The target was a cupin domain-containing protein from Sporosarcina, possibly a single domain of it: MIKRVKETSCLENLHQGCGRVHIQKNLTEEDQVEGLALFATVIVEPHASIGYHLHTKDAEAYYILRGEGIFLNHLEERVPVKAGDLCLITKGQSHGLENPHDMEIELIAIVY

The starting binder was a nanobody: EVQLVESGGGLVQAGGSLRLSCVASGINVKDYDFAWYRQPPGNERDWVATIDPEKTKYADSVKGRFTVSRDNAKNTLYLQMNSLEPEDTATYYCWDDTRFIWGQGTLVTVSS

Folding the sequences together gives this model.
């Protein structure tokens, strides 16, 4: 099966962050794929963020496709990230992502 | 399959109160993070409040007026809205922060 043309949602202040984040779910409930809670393409607008938040029951990875940003890791450390980087937290950890730049960040978000 | 179903919206006069409900199925509300978002006419969905196992958070525009809660026995999330203002007019959505699943929304109209 080939999936093309996906709905995109625009959210303001995702996880108590700021600005706008665009989310495109690459897999949906209809696809009947088990083992993943989320597989999405996420665009973080210039000067926007995904707020710092806890994952109590799952893990999440951000794979950066393009752009540069600041990943807030499980220790609340601010770590520069760029295209090609994998930003991972595991169950019981918190994370966030900030875009302080004039260019979008595009990433793949996977929750499992 | 995870589903979220909102109810309780309607027309209310300014200064009034409404209680929104979000009934979840396929997931236990006690174990995961949920949020309320709202979409004013002609605008993007904007974060209102988050409820997680540890804490609740509110947008500044609703602090002191809105309260989130959960009833684990009924697998239901609530948004108690007091001192409603015309600018609170929006479609209110329940949101699964993990799977990025929306409910269908419930319309709240606040008249002056």
């Amino acid at each position: 099966m080939i999936k093309r043309v996906k709905e995109t949602s625009c959210l303001e202040n995702l996880h108590q962050g700021c600005g706008r984040v665009h989310i495109q779910k690459n897999l949906t409930e209809e696809d009947q794929v088990e083992g993943l809670a989320l597989f999405a393409t996420v665009i973080v607008e210039p000067h926007a963020s995904i707020g710092y938040h806890l994952h109590t029951k799952d893990a999440e990875a951000y794979y950066i496709l393009r752009g540069e940003g600041i990943f807030l890791n499980h220790l609340e450390e601010r770590v520069p990230v760029k295209a090609g980087d994998l930003c991972l937290i595991t169950k019981g950890q918190s994370h966030g992502l900030e875009n302080p730049h004039d260019m979008e960040i595009e990433l793949i978000a996977i929750v499992y | 399959e995870v589903q979220l179903v909102e109810s309780g919206g309607g027309l209310v006069q300014a200064g009034g109160s409404l209680r929104l409900s979000c009934v979840a199925s396929g997931i236990n509300v006690k174990d995961y993070d949920f949020a309320w978002y709202r979409q004013p006419p002609g605008n993007e969905r904007d974060w209102v409040a988050t409820i997680d196992p540890e804490k609740t958070k509110y947008a500044d525009s609703v602090k002191g007026r809105f309260t989130v809660s959960r009833d684990n026995a009924k697998n239901t999330l609530y948004l108690q809205m007091n001192s409603l203002e015309p600018e609170d007019t929006a479609t209110y959505y329940c949101w699964d922060d993990t799977r990025f699943i929306w409910g269908q929304g419930t319309l709240v109209t606040v008249s002056s």

The site combined target strands, which carried Leu11, Ile23, Lys25 and Leu54, with loops at residues 13–17 and 56–58. The nanobody met it with its three binding loops (CDR1, CDR2 and CDR3) and part of its framework. Numbering runs sequentially along each chain, without an antibody scheme, and mutations were always in the binder. All structures and binding effects here were computed, and none was measured.

## Variant 1: positions 32 and 97

With proline in place of Tyr32 and tyrosine in place of Asp97, the nanobody was predicted to bind more weakly than the start. Tyr32 had rested against target Lys57, and Asp97 against target His15. The variant could not be placed reliably on the target, so neither mutation could be singled out.

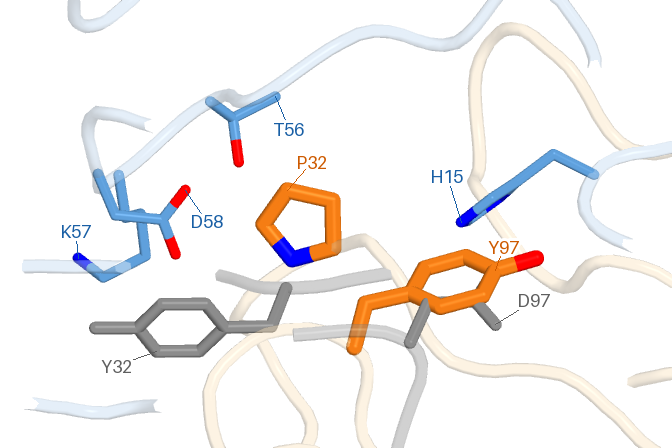
Proline at 32 and tyrosine at 97 near target His15, Thr56, Lys57 and Asp58, with old side chains gray, new ones orange and target residues blue. Only one of the repeated predictions is pictured each time, with dashes for its possible hydrogen bonds; the discussion ignores those that don't recur across predictions.

## Variant 2: positions 55, 57 and 100

Glycine in place of Lys55, histidine in place of Lys57 and valine in place of Phe100 made the modelled interaction stronger. In CDR3, Val100 kept phenylalanine's contacts with target Ile23 and Leu38 and added a backbone hydrogen bond to target Lys25. His57 stayed against target Gln16, while position 55 remained unengaged. The smaller valine may have let CDR3 settle closer, though the credit was shared. This became the working design.

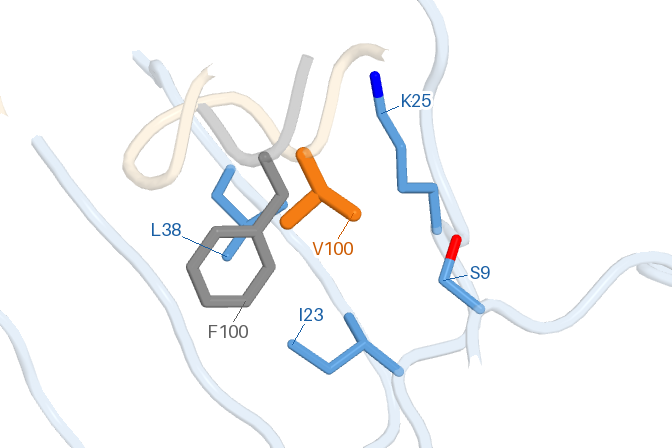
Valine replacing Phe100, with target Ser9, Ile23, Lys25 and Leu38.

## Variant 3: positions 32, 99 and 100

Valine in place of Tyr32, glutamate in place of Arg99 and threonine in place of Val100 were strongly disfavored by the calculation. No dependable complex emerged. Arg99 and Val100 had both bonded to target Lys25 through their backbones, and reversing a charge while adding polarity beside target Ile23 may have unsettled that stretch.

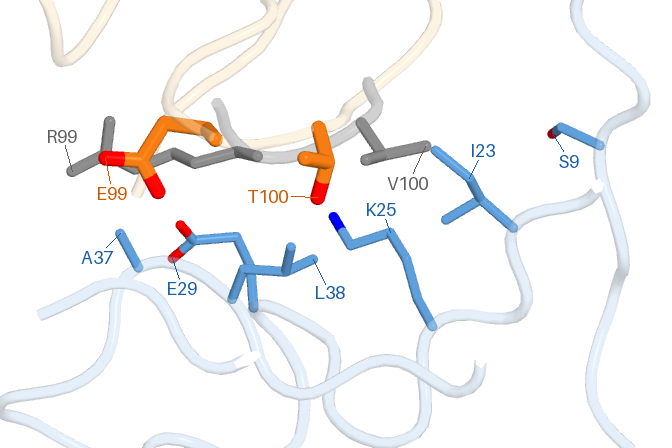
Glutamate at 99 and threonine at 100, with target Ile23, Lys25, Glu29 and Ala37.

## Variant 4: position 54

Phenylalanine in place of Glu54 underperformed in silico. The glutamate, in CDR2, had only grazed target Leu54, whereas the ring lay against it. That looked like a reasonable hydrophobic pairing, and the contacts did not explain the setback.

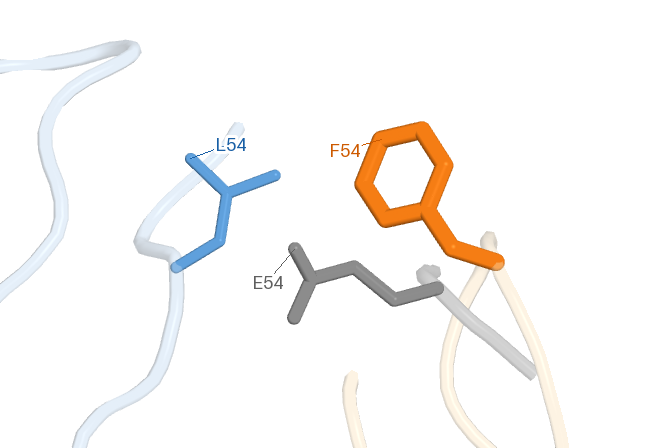
Phenylalanine replacing Glu54, beside target Leu54.

## Variant 5: positions 31, 33 and 100

Predicted binding fell sharply with glutamine in place of Asp31, serine in place of Asp33 and isoleucine in place of Val100. The CDR1 aspartates had touched target Thr56, Lys57 and His15, and the valine had sat against target Ile23. Without a trustworthy model of the complex, the cause stayed unclear.

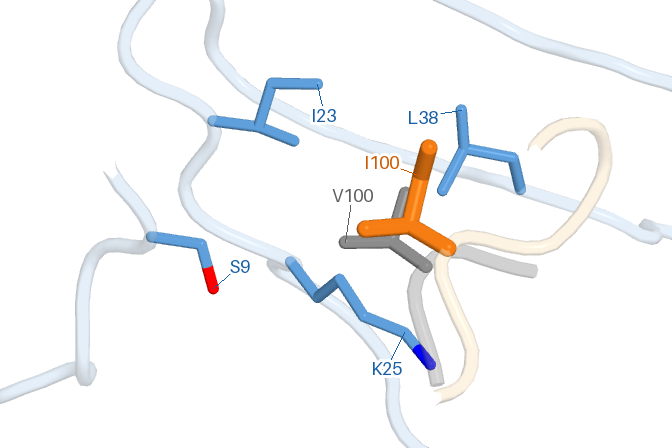
Isoleucine replacing Val100, with target Ser9, Ile23, Lys25 and Leu38.

## Variant 6: positions 31, 53 and 99

Tyrosine in place of Asp31, aspartate in place of Pro53 and glutamine in place of Arg99 left the modelled interaction much weaker. The binding orientation became uncertain. Asp31 and Pro53 had both met target Thr56, and Arg99 had met target Lys25 and Ala37, so all three loops were disturbed together.

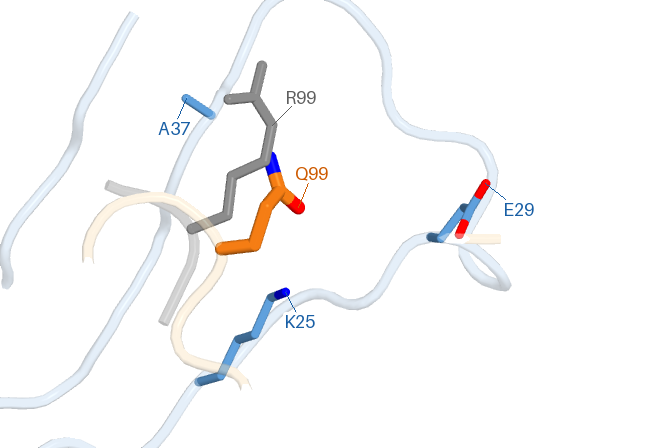
Glutamine replacing Arg99, with target Lys25, Glu29 and Ala37.

## Variant 7: positions 33, 53 and 99

A variant with tyrosine in place of Asp33, methionine in place of Pro53 and glutamate in place of Arg99 underperformed badly in silico. It too lacked a reliable placement. Like variants 3 and 6, it removed Arg99, hinting that the arginine mattered, although lost contacts at target His15 or Thr56 could also have been responsible.

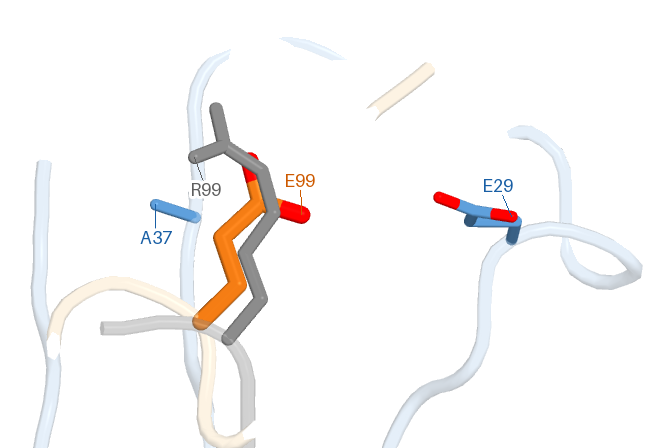
Glutamate replacing Arg99, with target Glu29 and Ala37.

## Variant 8: positions 32 and 53

Leucine in place of Tyr32 and isoleucine in place of Pro53 were disfavored by the calculation. Ile53 preserved the contact with target Thr56, but Leu32 let go of target Lys57 and found no lasting partner. The binder's Asp97 and Trp102 also lost hydrogen bonds to target His15 and Ser9, suggesting a shift of the whole nanobody.

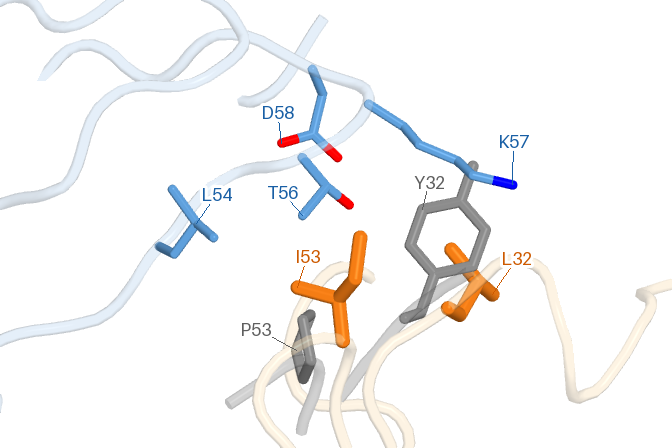
Leucine at 32 and isoleucine at 53, with target Leu54, Thr56, Lys57 and Asp58.

## Variant 9: positions 57 and 98

With threonine in place of His57 and isoleucine in place of Thr98, the modelled interaction got weaker. Locally, both looked helpful: Thr57 hydrogen-bonded to target Gln16, and Ile98 pressed against target His55 and Val111, where threonine had made only glancing contacts. But the bonds to target His15 and Ser9 disappeared again, perhaps outweighing those gains.

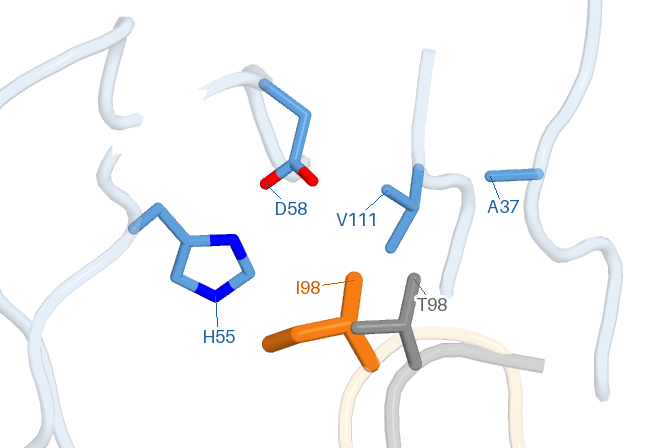
Isoleucine replacing Thr98, with target Ala37, His55, Asp58 and Val111.

## Variant 10: positions 33 and 101

Glutamine in place of Asp33 and proline in place of Ile101 were predicted to weaken binding greatly. No convincing complex formed. Asp33 had lain against target His15, while Ile101 had hardly reached the target. Proline restricts the backbone, so it may have distorted the neighboring CDR3 contacts.

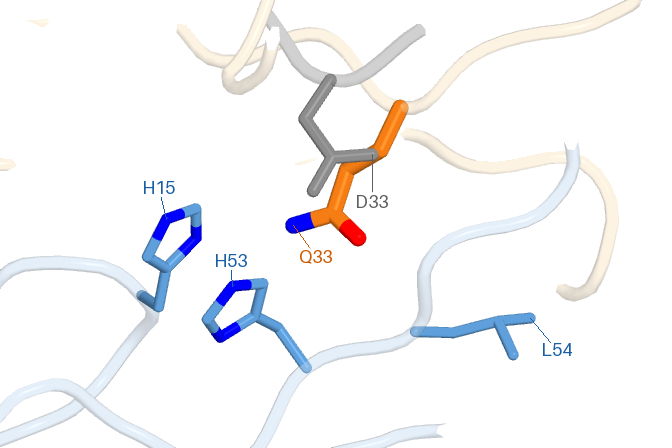
Glutamine replacing Asp33, with target His15, His53 and Leu54.

## Variant 11: position 33

Asparagine in place of Asp33 was predicted to bind more tightly. It kept the contact with target His15 and added a hydrogen bond to the backbone of target Leu54. Asparagine is about aspartate's size but can donate hydrogen bonds, which plausibly explained the gain. The working design took on Asn33.

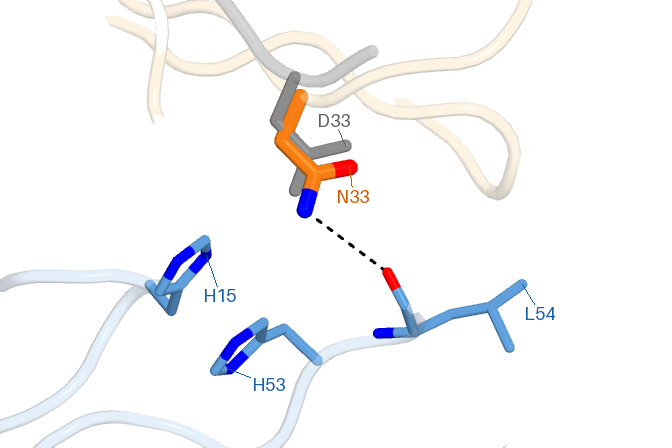
Asparagine replacing Asp33, with target His15, His53 and Leu54.

## Variant 12: positions 33 and 95

Aspartate in place of Asn33, together with leucine in place of Trp95, outperformed the working design in silico. Asp33 gave up the bond to target Leu54 and formed one with target His15, which lost its bond to the binder's Asp97. Leu95 still touched target Leu11 but, unlike tryptophan, not Leu14.

This variant differed from variant 2 only by Leu95, so the leucine accounted for the advance over that design, perhaps by relieving crowding. Both mutations were carried forward.

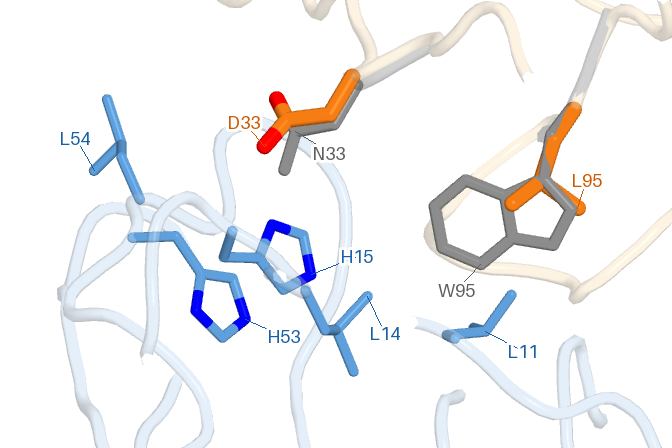
Aspartate at 33 and leucine at 95, with target Leu11, Leu14, His15 and Leu54.

## Variant 13: positions 97, 98 and 100

The calculation heavily disfavored threonine in place of Asp97, tryptophan in place of Thr98 and methionine in place of Val100. Met100 extended its reach to target Leu11 and Leu14, and Trp98 traded target Val111 for His55 and Asp58. Thr97, however, nearly lost target His15. The extra bulk may have pushed CDR3 out of position.

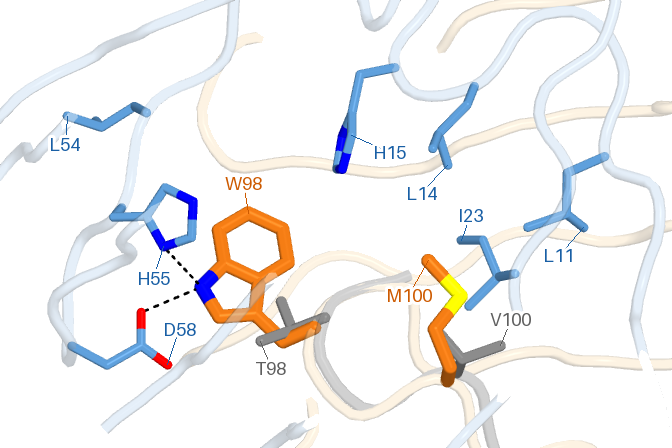
Tryptophan at 98 and methionine at 100, with target Leu11, Leu14, Ile23, His55 and Asp58.

## Variant 14: positions 31 and 101

Threonine in place of Asp31 and asparagine in place of Ile101 made the modelled interaction far weaker. Thr31 retained the backbone bond to target Thr56, and Asn101 gained a hydrogen bond to target Lys25, so the contacts offered little explanation. Losing a negative charge beside target Lys57 was one possibility.

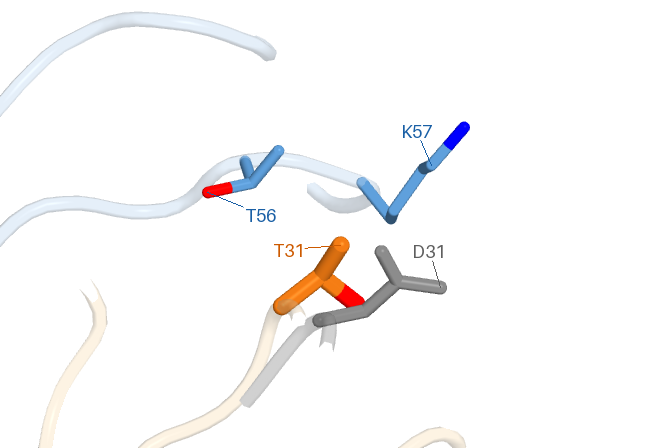
Threonine replacing Asp31, with target Thr56 and Lys57.

## Variant 15: positions 32, 33 and 52

With valine in place of Tyr32, tyrosine in place of Asp33 and glutamate in place of Asp52, the nanobody was predicted to bind much more weakly. Tyr33 reached target His53 and Leu54 but lacked aspartate's hydrogen bond to target His15. Val32 lost target Lys57, and Glu52 lost a faint contact with target Gln16. The ring's wider coverage apparently did not compensate.

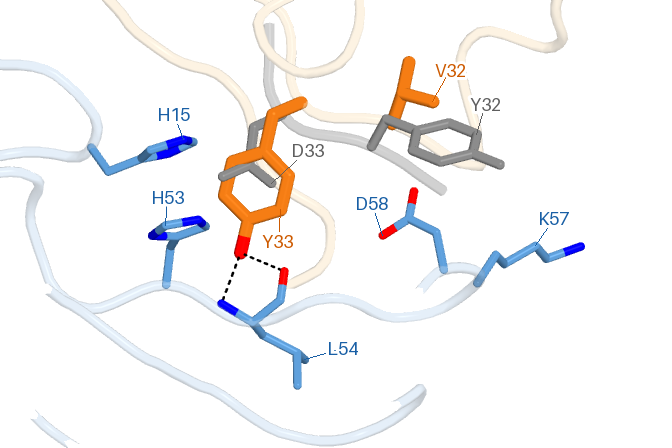
Valine at 32 and tyrosine at 33, with target His15, His53, Leu54 and Lys57.

## Variant 16: positions 52, 54 and 57

Glycine in place of Asp52, phenylalanine in place of Glu54 and lysine in place of His57 were favored by the calculation. Where glutamate had found no stable partner, Phe54 nestled against target Tyr52, His53, Leu54 and Ser94. The restored Lys57 stayed beside target Gln16 and bonded to the backbone of target Gly17. The binder's Tyr32 also gained hydrogen bonds to target Asp58 and the backbone of target Lys57.

Phenylalanine alone had underperformed in variant 4, so its value seemed to depend on context. Gly52, itself scarcely in contact, may have freed CDR2 to seat the ring. All three mutations entered the working design.

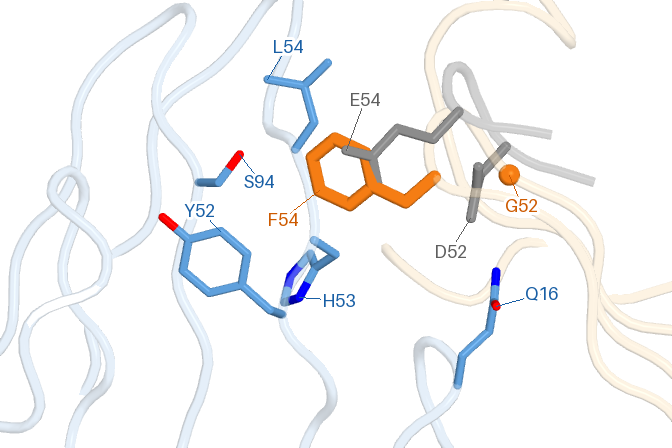
Glycine at 52 and phenylalanine at 54, with target Gln16, Tyr52, His53, Leu54 and Ser94.

## Variant 17: position 101

Glutamate in place of Ile101 left predicted binding essentially unchanged. It turned a marginal contact with target Lys25 into a salt bridge, while the binder's Thr98 lost target Val111. Salt bridges at an interface's edge often barely repay the cost of shedding water. The working design kept isoleucine.

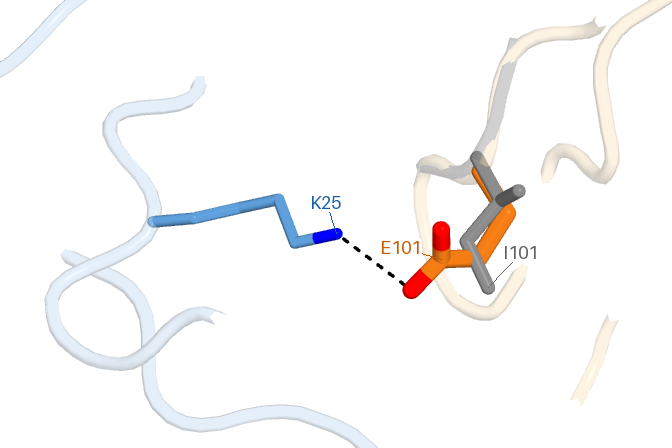
Glutamate replacing Ile101, beside target Lys25.

## Variant 18: position 32

Glutamate in place of Tyr32 performed about equally in silico. It exchanged tyrosine's bonds to target Lys57 and Asp58 for bonds to target Thr56, which the binder's Asp31 released. One polar arrangement seemed to substitute for another, and Tyr32 stayed.

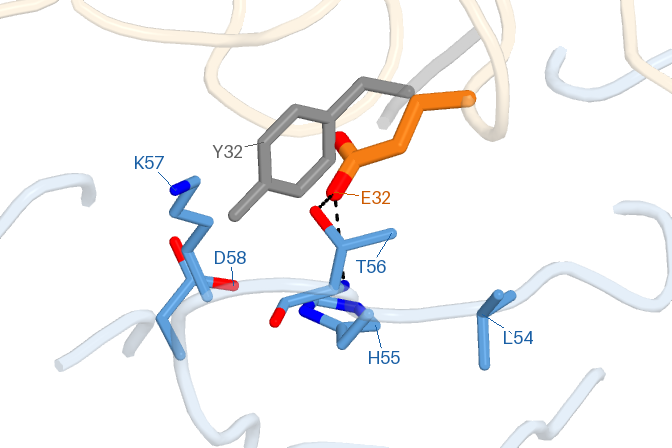
Glutamate replacing Tyr32, with target Thr56, Lys57 and Asp58.

## Variant 19: positions 32, 33 and 55

Histidine in place of Tyr32, serine in place of Asp33 and tyrosine in place of Gly55 weakened the modelled interaction severely. His32 only brushed target Lys57 and Asp58, Ser33 fell away from target His15, and Tyr55 lacked glycine's backbone bond to target Gln16. Each gave up hydrogen bonding, which probably added up.

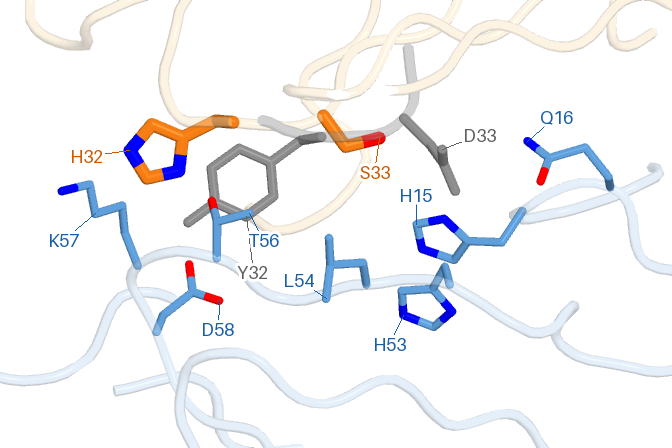
Histidine at 32 and serine at 33, with target His15, Thr56, Lys57 and Asp58.

## The final design

Variant 16 was the best overall, with a confidently modelled interface and much tighter predicted binding than the start. It differed from the start by Gly52, Phe54, Gly55, Leu95 and Val100.

Its sequence was: EVQLVESGGGLVQAGGSLRLSCVASGINVKDYDFAWYRQPPGNERDWVATIGPFGTKYADSVKGRFTVSRDNAKNTLYLQMNSLEPEDTATYYCLDDTRVIWGQGTLVTVSS

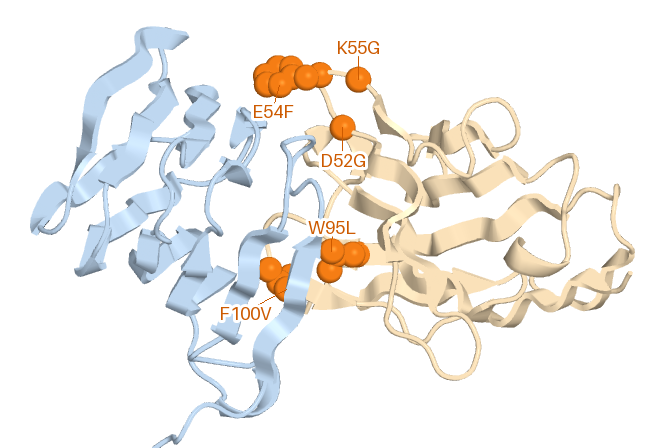
The final complex, with the target pale blue, the binder pale orange and side chains that differ from the start as orange spheres.

## What this target wants

The predictions favored compact hydrophobic side chains, Leu95 and Val100, against target Leu11 and Ile23, with backbone bonds from binder positions 99 and 100 to target Lys25. Arg99, never changed alone, ended in a salt bridge with target Asp58. Around target His15, they favored short polar residues: aspartate or asparagine at 33, and aspartate at 97.

Facing the target's 56–58 loop, the calculation preferred Asp31 and a hydrogen-bonding tyrosine or glutamate at 32. In CDR2, it favored Phe54 against target residues 52–54 when accompanied by Gly52, Gly55 and Lys57, with the last two gripping target Gln16 and Gly17.

Variants that underperformed in silico included those with aliphatic residues at 32, bulkier ones at 98 or 100, or replacements for Pro53 or Arg99, although these mutations always came with others. Extra contacts alone were a poor guide, especially when existing hydrogen bonds were lost.